The target is a DUF507 domain-containing protein from Nitrospirota, possibly a single domain of it.

Target sequence: MRLAKERVHHMAESVIARLHELGYLEVTGDRKALRDSLEQTMTEELAVEDRLNAEVRRMMQPYERQIEQGQVDYQKMFTMIKQKLVRERGIIL

Starting nanobody, numbered sequentially along the chain: QVQLQESGGGLVQAGGSLRLSCAVSGIAVRSIIMYWYRQAPGKQRELVAIIIDPDDTFYADSAKGRFTISRDNTKNTVYLQMDNLKPEDTAVYYCNAPYRDRDYWGQGTQVTVSS

Predicted structure:
């Protein structure tokens, strides 16, 4: 996970504050509980992407020689594989 | 449970052809990336071919121009068409599917190319 817990915490608070400001959210209960629940959900979603990225990197290992020889662009290949997996598995990123 | 099973190996004369099959159960082949490897006696296992999608295939230098990887989504099967076979292609051929945090392998099929 690349984002620090403190960063995810601040992001969750910012989303709640913005929804309240726009009139889409009324805080009638425990604001901390809502923030904690959102933060947990965001953390779980980021873990999904980290796991996916690791899977794609493993799939890239057989191409390492071709990448070093300039036959294949690493970022282009990584993106192509990742987009396939996202599409075929219905992952939301 | 994901399972892979190779078939189609055998004895063939140099210059001949074989088509290997990798039957997949437990997951749709359209949803995964499939590899063919081979291992000759006393040698390290080596990559032969990879299929991401029908138009996105890659081959080891030893296979380029002679081997073709493909898939049939209806039969849930991946193929390796091997043409102009040479004695140095003699090996056990394995299909492989990395999926999530697991790495699935078939049991292998023997290909023997005689002079």
């Amino acid at each position: 996970m690349r984002l620090a817990k403190e960063r995810v915490h601040h992001m969750a608070e910012s989303v709640i504050a913005r929804l309240h400001e726009l009139g889409y959210l009324e805080v009638t209960g425990d604001r901390k509980a809502l923030r904690d629940s959102l933060e947990q959900t965001m953390t779980e979603e980021l873990a999904v992407e980290d796991r996916l990225n690791a899977e794609v990197r493993r799939m890239m290992q057989p191409y390492e020689r071709q990448i070093e020889q300039g036959q294949v662009d690493y970022q282009k290949m990584f993106t192509m594989i990742k987009q396939k997996l996202v599409r075929e598995r219905g992952i939301i990123l | 449970q994901v399972q892979l099973q190779e078939s189609g190996g055998g004895l063939v004369q140099a210059g001949g052809s074989l088509r290997l099959s990798c039957a997949v159960s437990g997951i749709a082949v359209r949803s995964i990336i499939m590899y063919w490897y081979r291992q000759a006696p006393g040698k390290q296992r080596e990559l032969v071919a990879i299929i991401i999608d029908p138009d996105d295939t890659f081959y080891a230098d030893s296979a380029k121009g002679r081997f073709t990887i493909s898939r049939d989504n209806t039969k849930n099967t991946v193929y390796l068409q091997m043409d102009n076979l040479k004695p140095e292609d003699t090996a056990v051929y394995y299909c492989n599917a990395p999926y999530r945090d697991r790495d699935y392998w078939g049991q292998g099929t023997q290909v023997t190319v005689s002079s």

All structures here are computed rather than measured, as is every verdict on whether a change strengthens or weakens binding.

What does P98→M do to the starting nanobody? This CDR3 proline rests against the target's M59.

Result: Predicted binding is weaker, and the mutant's position on the target is uncertain. Methionine is greasy but flexible, so it may give up the proline's restraint on the loop without a good fit in return.

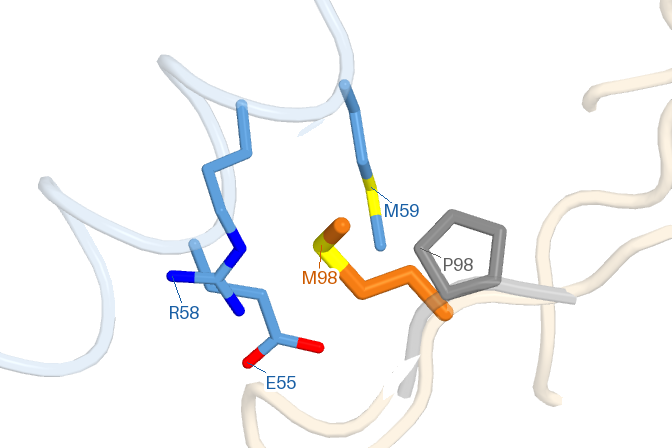
P98→M near target E55, R58 and M59, with the old side chain in gray, the new one in orange and target residues in blue. The close-ups each come from a single predicted structure, whose polar contacts are dashed; the text goes by what most predictions agree on, which may be fewer bonds.

How does F58→G + Y59→L + R100→I fare? In CDR2, F58 lies against target Y63 and M77, while Y59 makes no lasting contact. CDR3's R100 hydrogen-bonds to target E55 and R58 through backbone atoms and sits near the like-charged R89.

Result: The mutant comes out behind in the prediction, with no reliable placement. Losing the ring at 58 could leave a hydrophobic gap, but the three swaps cannot be separated.

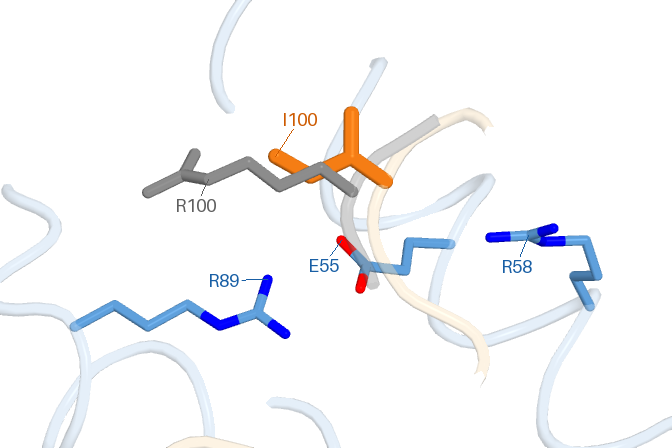
R100→I with target E55, R58 and R89.

What about F58→L alone? Leucine is a smaller, branched hydrophobe in place of the ring that touches target Y63 and M77.

Result: Computed binding goes up sharply, and this mutant becomes the parent sequence. The nanobody shifts, seating L58 against target V72, K76, M77 and M80. Binder Y35 gains contact with target M77, and binder Y37 with Y63 and Q66. In exchange, binder R30 loses its salt bridge to E88, Y35 its hydrogen bond to the M59 backbone, and I50 its contact with Y63. Leucine probably fits this largely nonpolar patch better than a flat ring does.

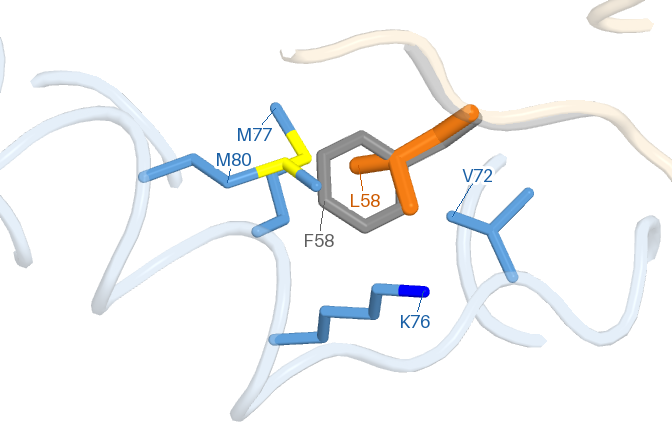
F58→L with target V72, K76, M77 and M80.

What happens with S31→K? This CDR1 serine only grazes target K84 and E88, which carry opposite charges.

Result: Predicted binding is much weaker, and no clear binding arrangement emerges. Lysine could in principle pair with E88, but its length may crowd the site, and its charge may repel K84.

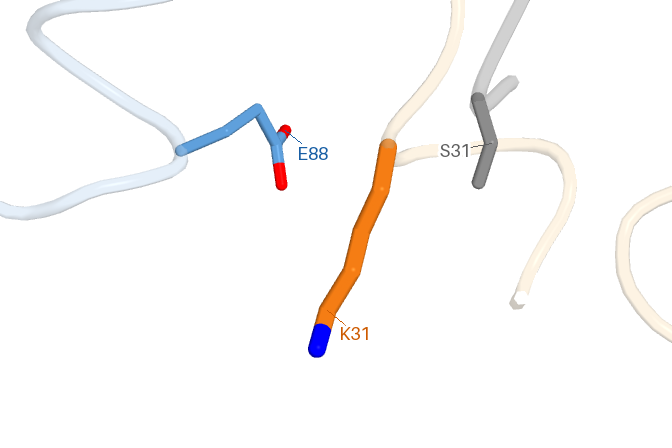
S31→K beside target E88.

Does D101→G make a difference? In the parent sequence, this CDR3 aspartate has no consistent contact with the target.

Result: The swap is expected to hurt badly, leaving the docking uncertain. The contacts do not explain this, though glycine may make the loop too mobile.

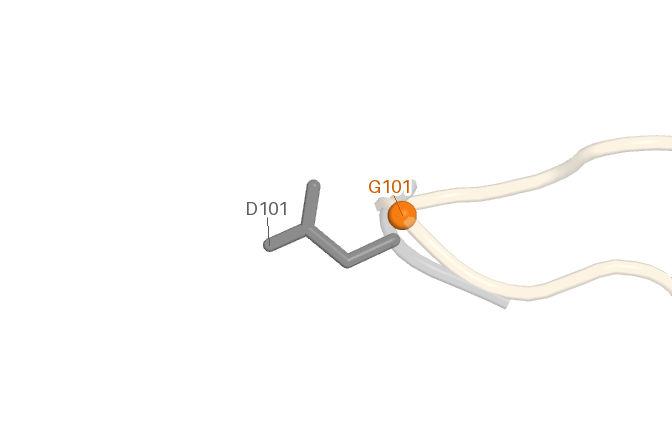
D101→G, with no target residue near enough to be shown.

What does reversing a charge with R30→E do? This CDR1 arginine now holds target K84 through a backbone hydrogen bond.

Result: The mutant falls far behind in the prediction. E30 keeps the same hydrogen bond, so the contacts offer no explanation.

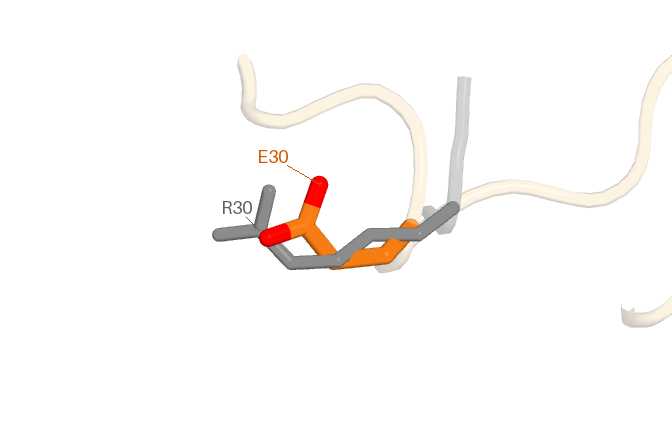
R30→E, with no target residue within drawing range.

How does D56→G compare with the parent sequence? D56, in CDR2, leans on target M80 and forms a salt bridge with target R87.

Result: Computed binding drops steeply, and the model cannot place the nanobody with assurance. Glycine supplies neither packing surface nor a negative charge for R87, which likely accounts for the loss.

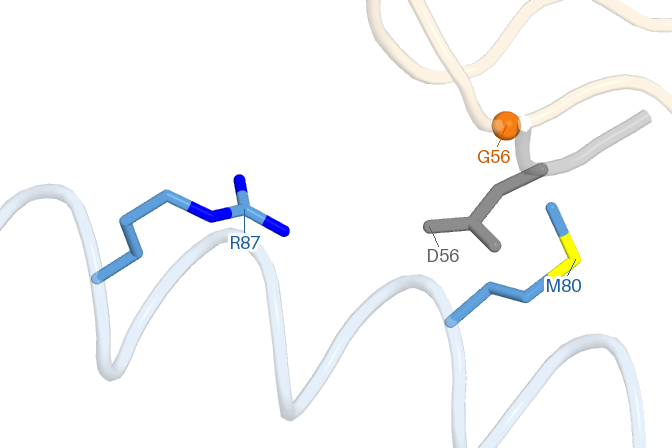
D56→G with target M80 and R87.

What follows from L58→N? The leucine sits among target V72, K76, M77 and M80, and asparagine is similar in size but polar.

Result: Predicted binding is far weaker, with no dependable model of the complex. An amide probably finds few hydrogen-bond partners among these valine and methionine side chains.

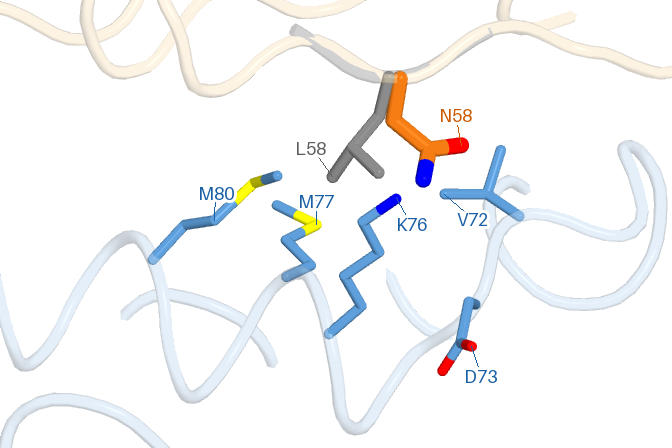
L58→N with target V72, D73, K76, M77 and M80.

And S31→L? Here an uncharged, hydrophobic side chain replaces the serine that brushes target K84 and E88.

Result: This is expected to hurt greatly, and the binding position is again unresolved. Since lysine and leucine both do poorly, size seems a likelier cause than charge alone.

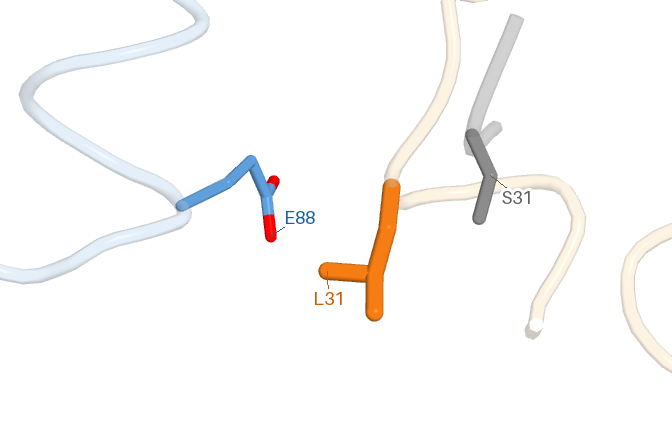
S31→L beside target E88.

What does L58→W bring? The largest aromatic side chain takes over from the leucine touching target V72, K76, M77 and M80.

Result: The mutant comes out well behind in the prediction and finds no settled position. With phenylalanine and asparagine also trailing leucine, the site appears to need both hydrophobicity and modest size.

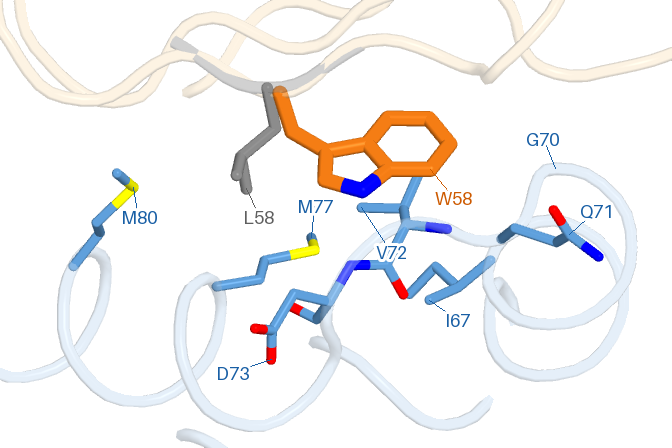
L58→W with target I67, G70, Q71, V72, D73, M77 and M80.

How does R30→E + I32→A + P98→F turn out? In CDR1, R30 has its backbone hydrogen bond to target K84, which I32 touches only lightly. In CDR3, P98 currently rests on target Y63.

Result: Predicted binding is stronger, and all three swaps enter the parent sequence. The nanobody moves, and F98 meets target E55, M59 and L85, while E30 and A32 keep their predecessors' contacts. Binder I33 picks up M59 and L85, and Y35 trades M77 for M59. Binder Y37 and L47 lose Q66.

The rigid ring may fill space that methionine at 98 did not use well in the starting design, but no mutant isolates it. R30→E hurts badly alone, so a swap's effect can depend on its companions.

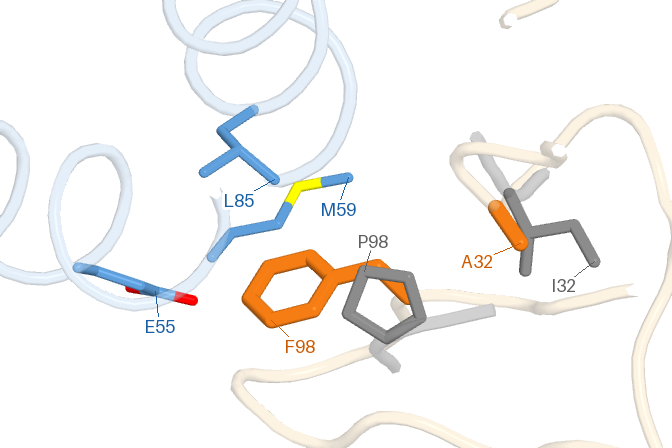
P98→F and I32→A with target E55, M59 and L85.

What comes of A32→F + I33→N + D56→V? Binder A32 skims target K84, and I33 is nestled against M59, I81, K84 and L85. In this parent, binder D56 makes only glancing contact with target M80.

Result: Computed binding goes down a long way, with no trustworthy placement. Putting polar asparagine on a mostly hydrophobic surface is a plausible cause, although either other swap could contribute.

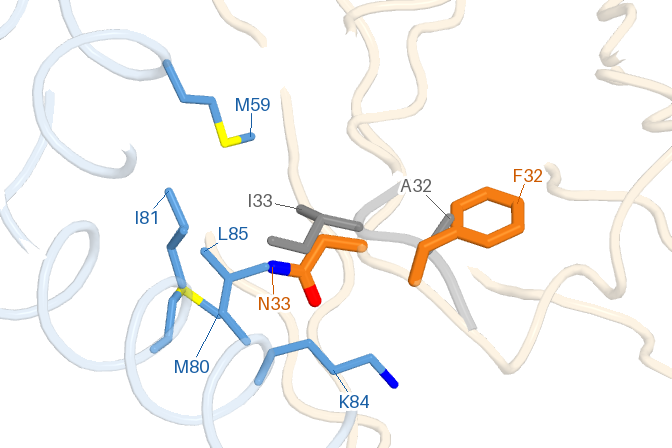
I33→N and A32→F with target M59, M80, I81, K84 and L85.

What about L58→F + R100→I + D101→N? Binder L58 contacts target K76, M77 and M80, and R100 only just reaches E55 and R89. Binder D101 now forms a salt bridge with target R58. It also lies against E55, with a backbone hydrogen bond despite their matching charges.

Result: The combination is expected to hurt severely, and its docking is unclear. It undoes the earlier gain from leucine and removes the charge that pairs with R58, but each swap's share is unknown.

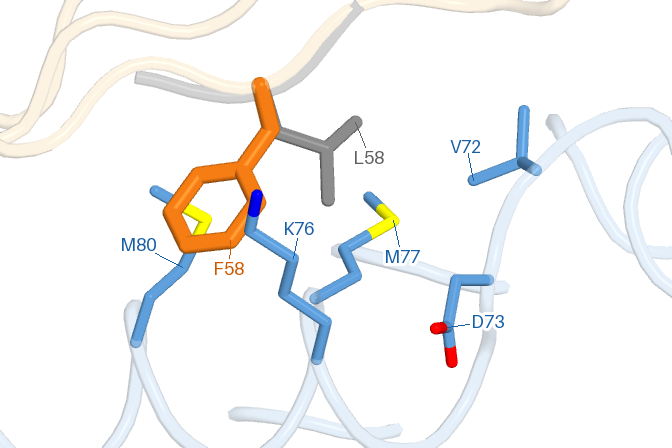
L58→F with target V72, D73, K76, M77 and M80.

Does the isomer swap I50→L matter? This CDR2 isoleucine presses against target M77.

Result: Predicted binding is much weaker. L50 still touches M77, and binder Y37 gains a hydrogen bond to target Y63. However, binder I33 loses M59 and L85, and Y35 loses M59. Moving the side chain's branch point may disturb how these neighbours sit.

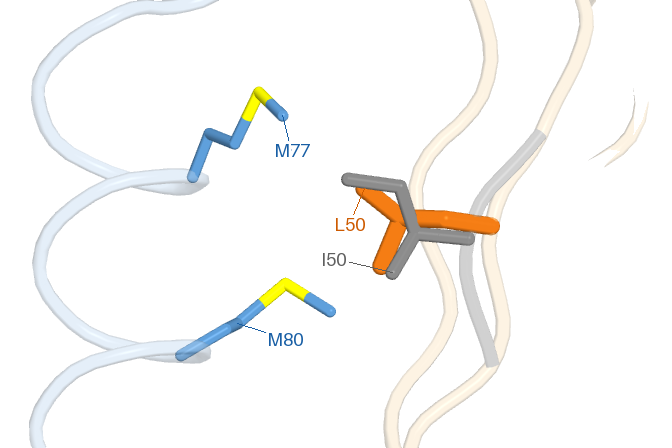
I50→L with target M77 and M80.

What is the effect of D103→V? This CDR3 aspartate makes no regular contact with the target.

Result: The mutant comes out ahead in the prediction and becomes the parent sequence. As the nanobody shifts, V103 settles on target P62 and Y63. Binder Y35 regains M77, and Y37 and L47 regain Q66, while I33 lets go of M59, K84 and L85. Valine likely suits the proline and tyrosine rings better than a charged group that is costly to bury.

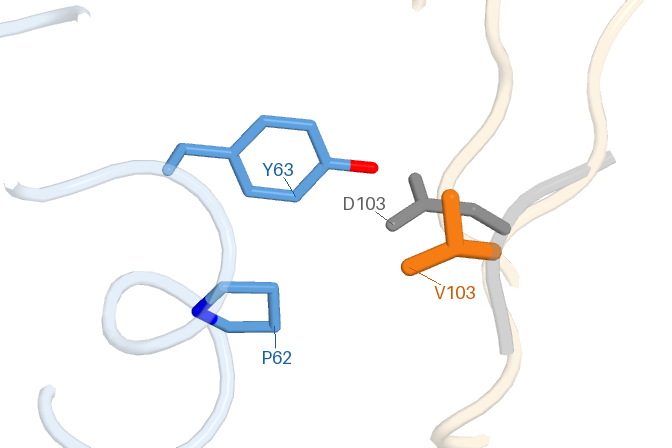
D103→V with target P62 and Y63.

How does I50→Y fare? The isoleucine, still against target M77, gives way to a large ring with a hydroxyl.

Result: Computed binding falls sharply, and the nanobody's location becomes uncertain. Together with the leucine mutant, this suggests a snug site that is sensitive to isoleucine's shape.

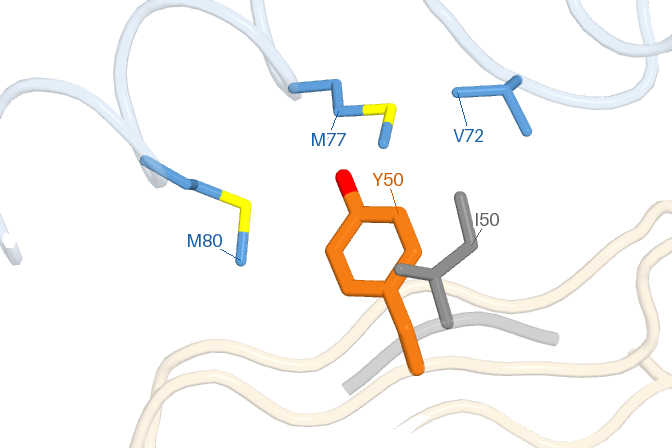
I50→Y with target V72, M77 and M80.

The best design overall carries R30→E + I32→A + F58→L + P98→F + D103→V. Its predicted binding is much stronger than the starting nanobody's, and its interface is modelled with confidence.

Final sequence: QVQLQESGGGLVQAGGSLRLSCAVSGIAVESAIMYWYRQAPGKQRELVAIIIDPDDTLYADSAKGRFTISRDNTKNTVYLQMDNLKPEDTAVYYCNAFYRDRVYWGQGTQVTVSS

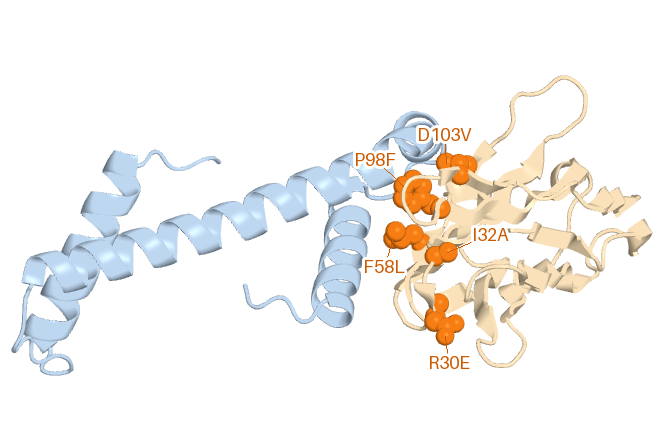
The whole final complex, with the target in pale blue, the binder in pale orange and side chains that differ from the start as orange spheres.

Against this mostly helical site, the predictions favor a well-fitted hydrophobic centre. They prefer leucine at binder position 58, against target V72, K76, M77 and M80, and isoleucine at 50, against M77. Binder I33 and I52 extend this surface over target I81.

Around target Y63, the predictions favor aromatic and nonpolar partners. Binder Y35, Y37, F98 and V103 all touch it, and N96 adds a hydrogen bond. F98 also covers M59, and V103 covers P62, though only the valine's benefit is shown by a single swap. Nearby, framework L47 meets target Q66 and I67, while A60 and D61 reach the loop at G70 and Q71.

At the target's basic K84 and R87, the modelled partners are acidic. Binder D53, never varied here, pairs with both, and D56 pairs with R87. Binder E30 and I52 add backbone hydrogen bonds to K84.

The predictions argue against aromatic or polar residues at binder position 58, reshaping 50, enlarging 31, and glycine at 56 or 101. They also disfavor methionine at 98 and glutamate at 30 as lone swaps, and they suggest keeping 33 hydrophobic, although that evidence comes from a combined mutant.